# Engineering a nanobody against steroid Delta-isomerase

Target, steroid Delta-isomerase: MTPNDKTALVRTYFERLTASDTDGIVRLFEDDAHVISPFLGKMHAAEFFEKLGNASDASKLTVFDVLLGENGDSAAAHFEYDWTLKSGEQFVFQGVDYFKFGESGRFASMSIFYDTHPVREDVGDKYALA

Starting nanobody, numbered sequentially along the chain: EVQLVESGGGVVQPGGSLRLSCAASGFTFSSYVMSWVRQAPGKGPEWVSSISTDGRIALYADSVKGRFTISRDNSKNTLYLQMNSLRPEDTALYYCARDDRVFSFGGDLSYFDHSSQGTLVTVSS

Predicted starting complex, target first:
């Protein structure tokens, strides 16, 4: 795959996520691929995206940057996720997805990094010495 | 049908310890994030702790951090909360909850529906 092919695949993932196209998302992943996330841990990609689709009423993804790994087998994307649950409740958060490409050129894995603890004000600026 | 049954509550003096259990049935327990939620008399529900599906990652409310430990045994479909150094303000009805969402954030209670009975913890002299 060329660098342009890799970034196109990553951007297609976010487009399909915004479109709520669960089957189309799963087809971007190898059959044995998995997603790793802070709370769901390691899960088969098809299972992960079925759960996400079932939980979601709407998804809006804004991609800030797509970065390619230096060895050609990985990419990262920095994004904002405007996530609306079926209850109507809405969460807006930022994260990074780290992708590994498989031999087929599809994703072999995706690791999701997002801040699960929204409160950091209690620690304040403890590195700002008086 | 999803069922969650809490147990292990009781009356304990300040500084004491209790271990709560939550027996889960009617769903694939190991596929879900689990949380403890408590409700003190006359107050709204308060998120206490959440644990990842494989038990490797846990979050705690600041009020319990360092004193409470969440754990799970997926082979027994059971969630636990070890409560040490108990304080009067820990007095509450404690519920376990299944998080039906994919992304979880500390402090969030959108998944909590009060469907279980809870287990009462009373911390008093």
């Amino acid at each position: 795959m060329t660098p342009n092919d890799k970034t196109a695949l990553v951007r297609t993932y976010f487009e399909r996520l915004t479109a709520s196209d669960t089957d189309g998302i799963v087809r971007l992943f190898e059959d044995d691929a998995h997603v790793i996330s802070p709370f769901l841990g390691k899960m088969h990609a098809a299972e992960f995206f079925e759960k996400l689709g079932n939980a979601s009423d709407a998804s809006k993804l804004t991609v800030f940057d797509v970065l390619l790994g230096e060895n050609g087998d990985s990419a990262a994307a920095h994004f904002e996720y405007d996530w609306t649950l079926k209850s109507g409740e809405q969460f807006v958060f930022q994260g990074v997805d780290y992708f590994k490409f498989g031999e087929s050129g599809r994703f072999a894995s995706m690791s999701i990094f997002y801040d699960t603890h929204p409160v950091r004000e209690d620690v304040g600026d403890k590195y700002a010495l008086a | 049908e999803v069922q969650l049954v809490e147990s292990g509550g009781g009356v304990v003096q300040p500084g004491g310890s209790l271990r709560l259990s939550c027996a889960a049935s009617g769903f694939t327990f190991s596929s879900y994030v689990m949380s403890w939620v408590r409700q003190a008399p006359g107050k709204g529900p308060e998120w206490v702790s959440s644990i990842s599906t494989d038990g490797r990652i846990a979050l705690y409310a600041d009020s319990v951090k360092g004193r409470f430990t969440i754990s799970r045994d997926n082979s027994k479909n059971t969630l636990y909360l070890q409560m040490n150094s108990l304080r009067p303000e820990d007095t509450a009805l404690y519920y376990c909850a299944r998080d039906d969402r994919v992304f979880s954030f500390g402090g969030d209670l959108s998944y909590f529906d009060h469907s279980s009975q809870g287990t009462l913890v009373t911390v008093s002299s």

All structures and outcomes described here are computed predictions, not experimental measurements.

## 1. F103P and S110T

Together, F103P and S110T appear highly detrimental to predicted binding. In the starting binder, Phe103 sits in a largely aromatic pocket formed by the target's Leu52, Tyr81, Trp83, Phe93, Ile112 and Tyr114, while Ser110 only grazes target Leu85 and Glu89. The variant has no reliable placement on the target. Proline is probably too small and rigid to replace the ring, although the two mutations are not separated here. The starting design remains the running best.

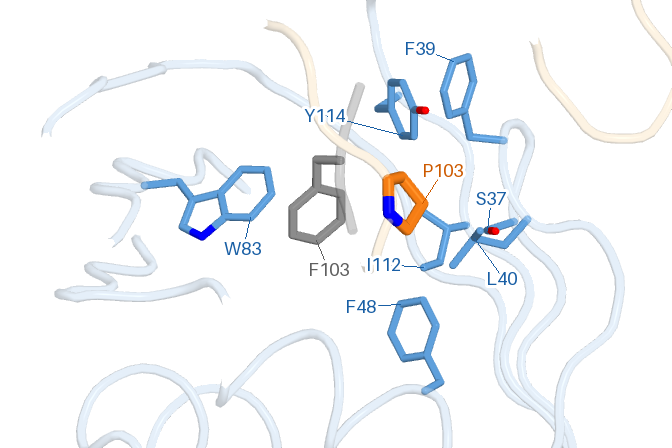
F103P is shown with the old side chain in gray, the new one in orange, and target residues including Trp83, Ile112 and Tyr114 in blue. Dashes in these pictures mark polar contacts in a single prediction; some don't hold up in repeat predictions, and the text doesn't count them.

## 2. A58T

In silico, the A58T variant's affinity is on par with the running best. Neither alanine nor threonine at binder position 58 keeps a persistent contact with the target, so the added hydroxyl and methyl groups presumably have little to act on. The mutation is set aside.

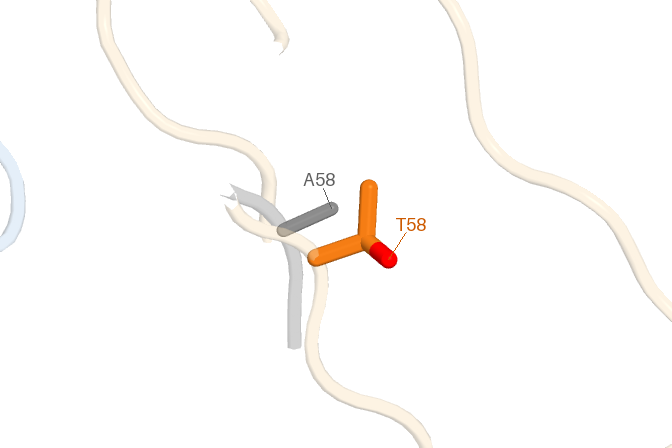
A58T is shown with no target residue close enough to be drawn.

## 3. S52V

The predicted binding verdict for S52V: worsened. Binder Ser52 rests against Phe39 in a target loop, and with valine the complex can no longer be modelled with confidence. A hydrophobic side chain might seem a natural partner for phenylalanine, but valine branches close to the backbone and may need more room than this site offers. Serine stays.

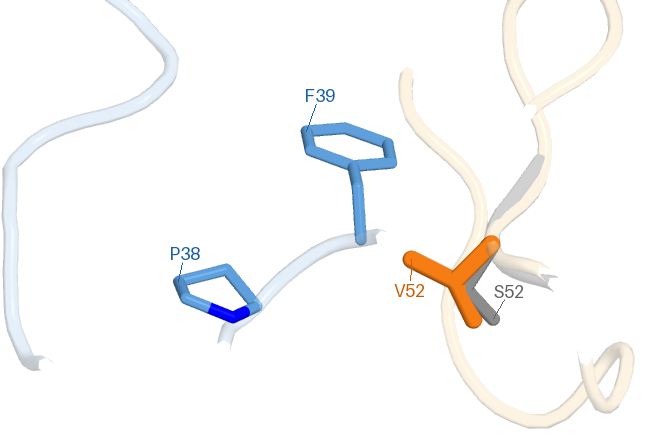
S52V is overlaid on the earlier design's pose, beside target Pro38 and Phe39.

## 4. Y32H, S52R, I57T and S104V

Introduce Y32H, S52R, I57T and S104V, and the result is a steep decline in predicted binding. Beforehand, binder Tyr32 brushes target Lys51, while binder Ser52 and Ile57 lie against target Phe39 and Pro38, respectively. Binder Ser104 also touches Phe39, and its backbone hydrogen-bonds to target Tyr114.

No dependable pose emerges afterward. Crowding by arginine would fit the S52V result, but any of these mutations could contribute, and none is kept.

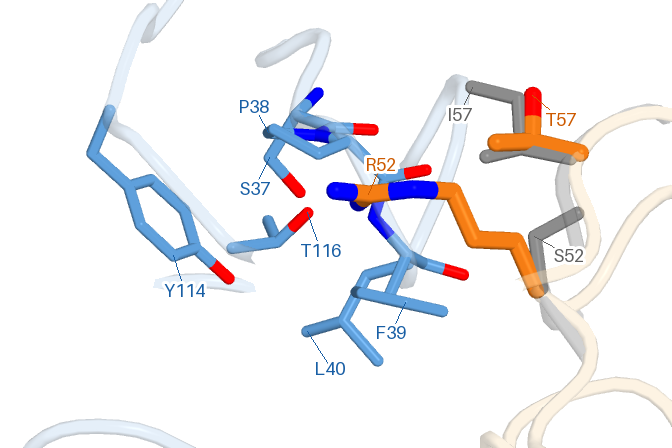
S52R and I57T are overlaid on the earlier design's pose, with target residues including Pro38, Phe39 and Leu40.

## 5. F103L and F105L

The pair F103L and F105L appears detrimental to modelled binding. Binder Phe103 occupies the aromatic pocket, and binder Phe105 lies against the target's Phe91, Phe93, Tyr114 and Thr116. With leucine at both positions, the binder's placement becomes uncertain. Leucine is hydrophobic but lacks a broad, flat face, which suggests that ring size or shape matters at one or both sites. Both phenylalanines are retained.

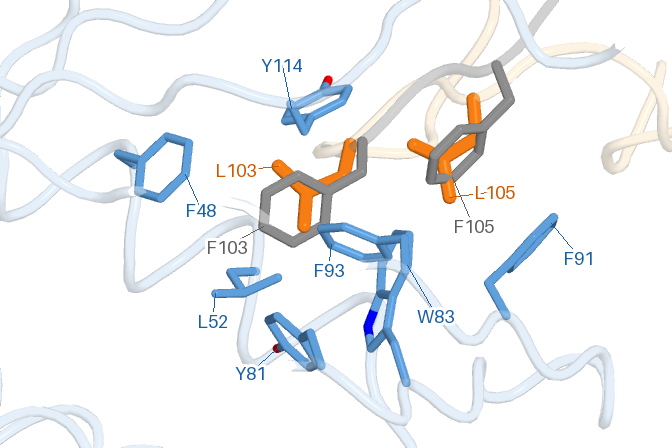
F103L and F105L are shown among target residues including Trp83, Phe91, Phe93 and Tyr114.

## 6. A58T, S104P, G107P and L109E

With A58T, S104P, G107P and L109E, computed affinity improves over the running best. Binder Ser104 touches target Phe39 and makes a backbone hydrogen bond to target Tyr114; Pro104 gives up that bond and nestles against both rings. Binder positions 58, 107 and 109 make no lasting target contact before or after. As the pose shifts, binder Arg101 leaves target Trp83 and Leu85, and binder Phe103 leaves target Ile112.

Proline suits aromatic faces, and the new prolines may also stiffen the binding loop in a useful shape. A58T alone is neutral, but no single mutation can be credited. All four are carried into the new running best.

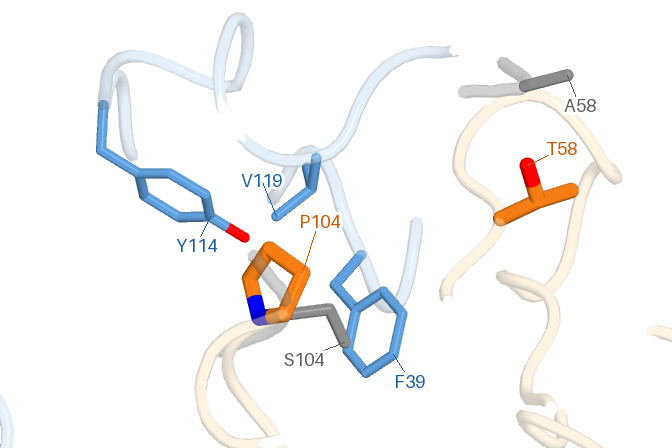
S104P and A58T are shown with target Phe39, Tyr114 and Val119.

## 7. L59G

The computed binding verdict for L59G: greatly worsened. In the running best, binder Leu59 only skims target Phe39. In the variant's shifted pose, Gly59 forms a main-chain hydrogen bond with the backbone of target Lys126, and binder Lys65 gains a salt bridge to target Asp125. Binder Asp108 moves away from the like charge of target Glu89, while binder Ile57 loses its hold on target Pro38.

Several of these changes look favorable, so the contacts do not readily explain the decline. New polar bonds need not mean a better interface, and the mutation is dropped.

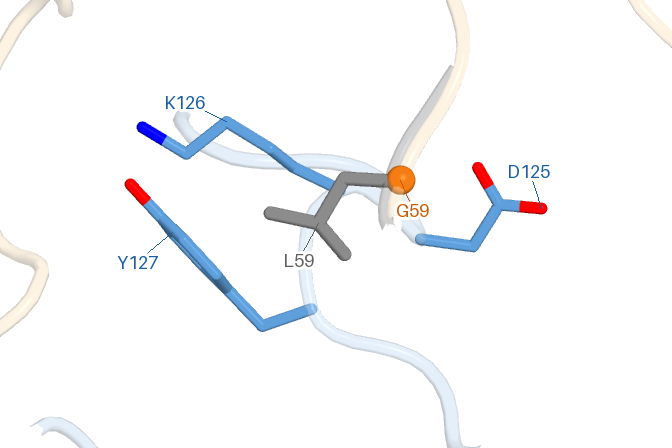
L59G is shown with the old binder overlaid on the new pose, near target Asp125, Lys126 and Tyr127.

## 8. T53D and I57Y

Introduce T53D and I57Y, and predicted binding falls sharply. Binder Thr53 hydrogen-bonds to the backbone of target Phe39 and Leu40 and leans on Leu40, while binder Ile57 covers target Pro38 and Phe39. The variant finds no convincing pose. Aspartate may bring an uncompensated charge against this nonpolar loop, and tyrosine may be too bulky, but their effects cannot be told apart. Neither is adopted.

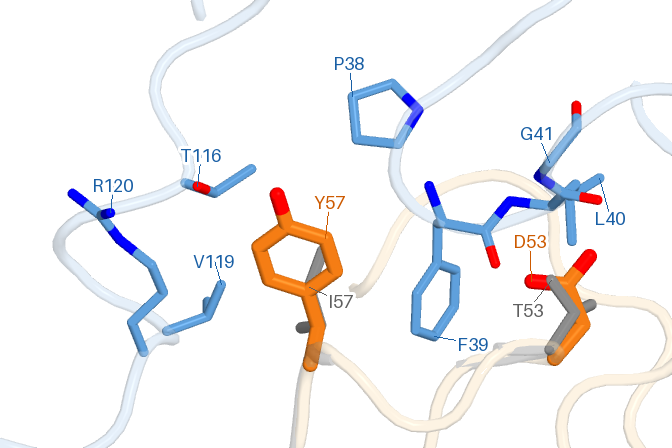
T53D and I57Y are overlaid on the earlier design's pose, with target residues including Pro38, Phe39, Leu40 and Gly41.

## 9. F103S

F103S appears severely detrimental to predicted binding. It removes the binder ring that contacts target Leu52, Tyr81, Trp83, Phe93 and Tyr114, and leaves no well-defined complex. A small polar serine would presumably leave this hydrophobic pocket unfilled. Because the mutation comes alone, it isolates the importance of Phe103, which variants 1 and 5 only suggest. The running best is unchanged.

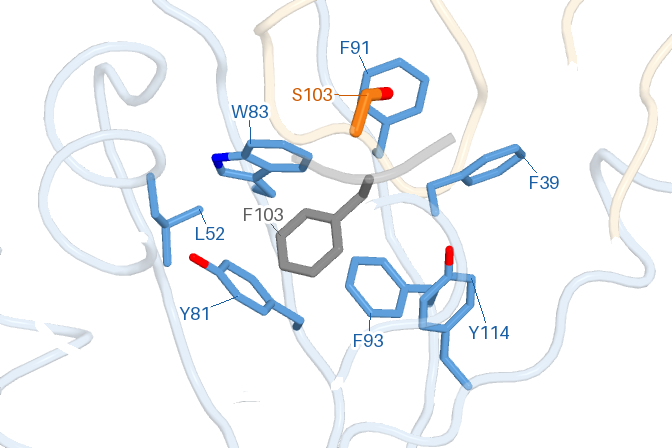
F103S is shown with target residues including Leu52, Tyr81, Trp83, Phe93 and Tyr114.

## 10. T53Q, V102I, F103Y and D108G

In silico, the affinity of the T53Q, V102I, F103Y and D108G variant drops far below that of the running best. The pose shifts, and binder Gln53 still touches target Leu40 but lacks threonine's hydrogen bonds to the loop backbone. Binder Ile102 keeps valine's contacts with target Leu40, Phe48, Lys51 and Leu52. Binder Tyr103 retains target Trp83, Phe93 and Tyr114 but loses Leu52 and Tyr81. Binder Gly108 removes a negative charge near target Glu89 and makes no stable contact.

The lost hydrogen bonds and a hydroxyl in a hydrophobic pocket are both plausible causes. The whole set is discarded.

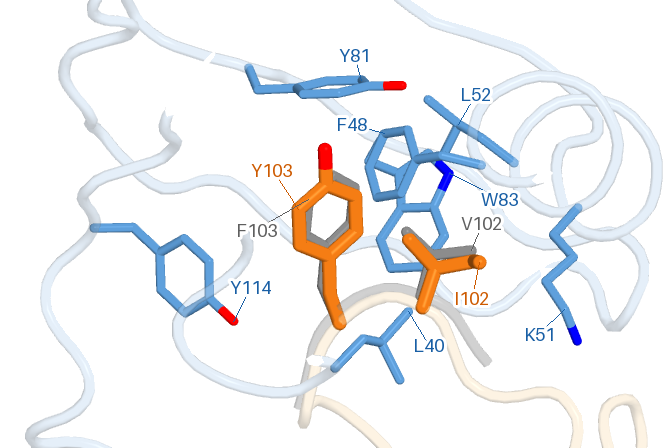
V102I and F103Y are shown with target residues including Phe48, Leu52, Tyr81 and Trp83.

## 11. L59R

The predicted binding verdict for L59R: improved. Binder Leu59 has only a glancing contact with target Phe39, and Arg59 has no consistent target partner. The pose shifts, separating binder Asp108 from target Glu89. Target Phe39 also loses its packing with binder Ser52 and its backbone hydrogen bond with binder Thr53.

Relief of charge repulsion might help, but L59G brings the same relief and fares badly, so the contacts leave the gain unexplained. L59R joins the running best.

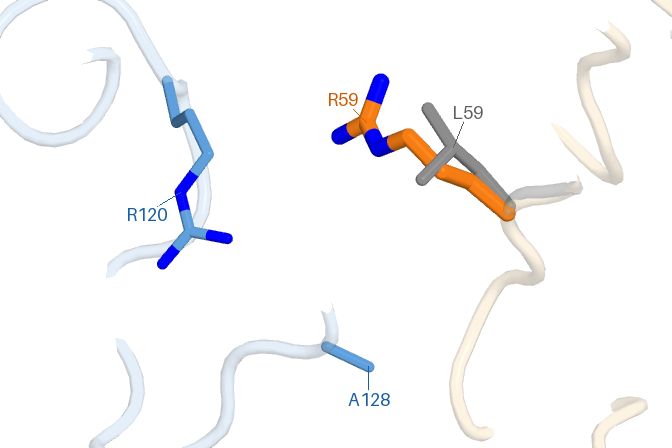
L59R is shown with the old binder overlaid on the new pose, near target Arg120 and Ala128.

## 12. R101Y and F105D

Introduce R101Y and F105D, and what follows is a large decline in modelled binding. In the running best, binder Arg101 lies against target Phe39, and binder Phe105 against target Trp83, Phe91 and Phe93. The variant cannot be placed reliably. Putting a carboxylate on this aromatic patch is probably costly, though R101Y may share the responsibility. Neither mutation is kept.

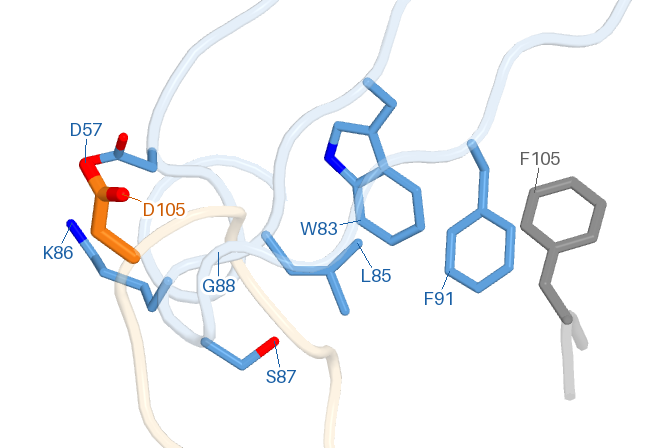
F105D is overlaid on the earlier design's pose, with target residues including Trp83, Leu85 and Phe91.

## 13. S31I and D108M

S31I and D108M together appear beneficial to predicted binding. Binder Ile31 preserves serine's backbone hydrogen bond to target Lys51 and adds packing against target Met43. Binder Asp108 has no regular partner in the running best, whereas Met108 reaches target Tyr127 and Leu129.

Each mutation replaces a polar side chain with a nonpolar one that finds hydrophobic neighbors, so either or both may account for the gain. Both enter the running best.

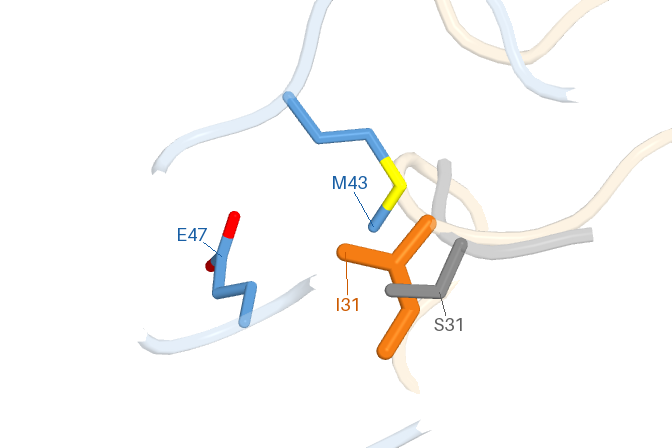
S31I is shown beside target Met43 and Glu47.

## 14. P107R and S110T

With P107R and S110T, computed affinity declines steeply relative to the running best. Binder position 107 only grazes target Glu89 as either proline or arginine, so the added positive charge yields no salt bridge. Binder Thr110 brushes the same glutamate, where serine has no sustained contact.

The pose shifts, and binder Tyr32 settles against target Lys51. However, target Leu40 loses its packing with binder Val33 and its backbone hydrogen bond with binder Thr53, and binder Asp54 leaves target Gly41. Removing proline may relax the loop and disturb these distant contacts, although S110T, also present in variant 1, cannot be excluded. Both are rejected.

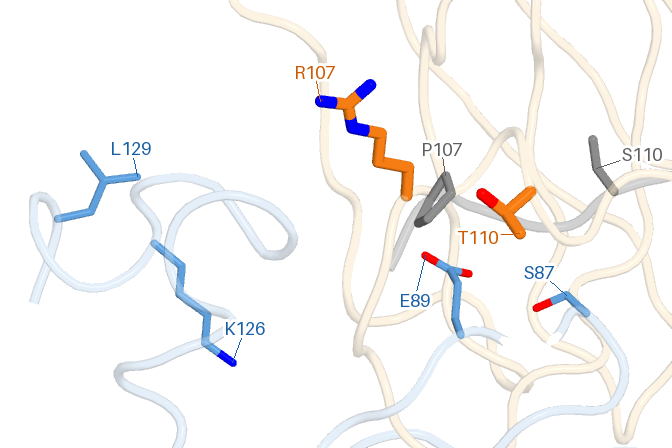
P107R and S110T are shown with target Ser87, Glu89, Lys126 and Leu129.

## 15. Y32F, S52D, R56K and R101L

The modelled binding verdict for Y32F, S52D, R56K and R101L: much worsened. Beforehand, binder Tyr32 lightly touches target Lys51, and binder Ser52 skims target Phe39, Leu40 and Gly41. Binder Arg56 sits near the like-charged target Lys42, and binder Arg101 rests on Phe39.

The variant gives no trustworthy pose. A poor fit of aspartate beside the target loop would agree with the other substitutions at position 52, but the cause is not isolated. The running best stands.

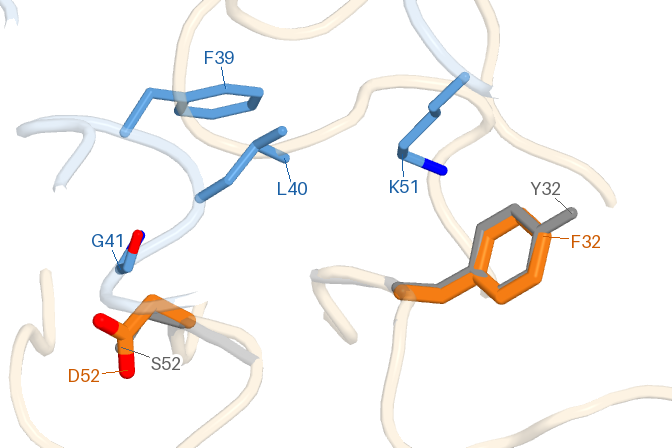
S52D and Y32F are overlaid on the earlier design's pose, with target Phe39, Leu40, Gly41 and Lys51.

## The final design

The overall best is variant 13, which carries S31I, A58T, L59R, S104P, G107P, D108M and L109E. Its predicted binding is far better than that of the starting nanobody, and its interface is modelled with confidence.

Final sequence: EVQLVESGGGVVQPGGSLRLSCAASGFTFSIYVMSWVRQAPGKGPEWVSSISTDGRITRYADSVKGRFTISRDNSKNTLYLQMNSLRPEDTALYYCARDDRVFPFGPMESYFDHSSQGTLVTVSS

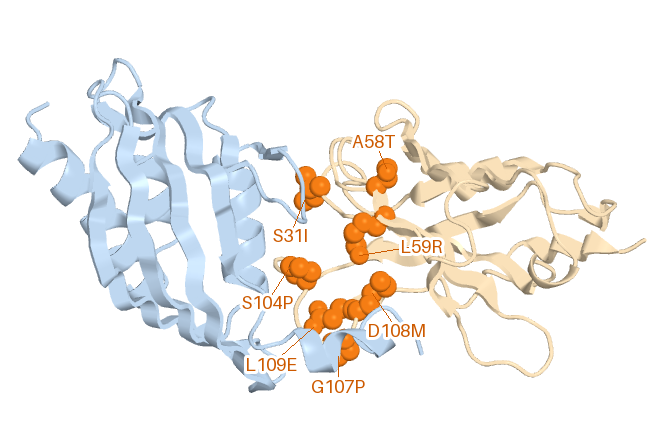
The final complex is shown with the target in pale blue, the binder in pale orange, and side chains that differ from the start as orange spheres.

## What this target wants from a binder

The predictions favor a hydrophobic loop at binder positions 102 to 105. Phe103 has the clearest support, filling the pocket lined by target Leu52, Tyr81, Trp83, Phe93 and Tyr114. Around it, a compact Val102 meets the target helix bearing Phe48 and Leu52, Pro104 fits against target Phe39 and Tyr114, and an aromatic Phe105 covers target Trp83, Phe91, Phe93 and Val119. Binder Pro107 may help hold this shape.

Along the target loop from Pro38 to Lys42, the favored binder has a small Ser52, nonpolar Val33 and Ile57, a long Arg101 against target Phe39, and Thr53 and Asp54 hydrogen-bonding to the target backbone. At the edges, hydrophobic Ile31 and Met108 are favored as a pair. Arginine is preferred at binder position 59, although no direct contact explains why.

The predictions argue against serine at binder position 103, valine at 52 and glycine at 59. Less directly, since the evidence comes from combined mutations, they discourage other replacements of Phe103 or Phe105, larger or charged side chains at 52 and 53, and the loss of Pro107.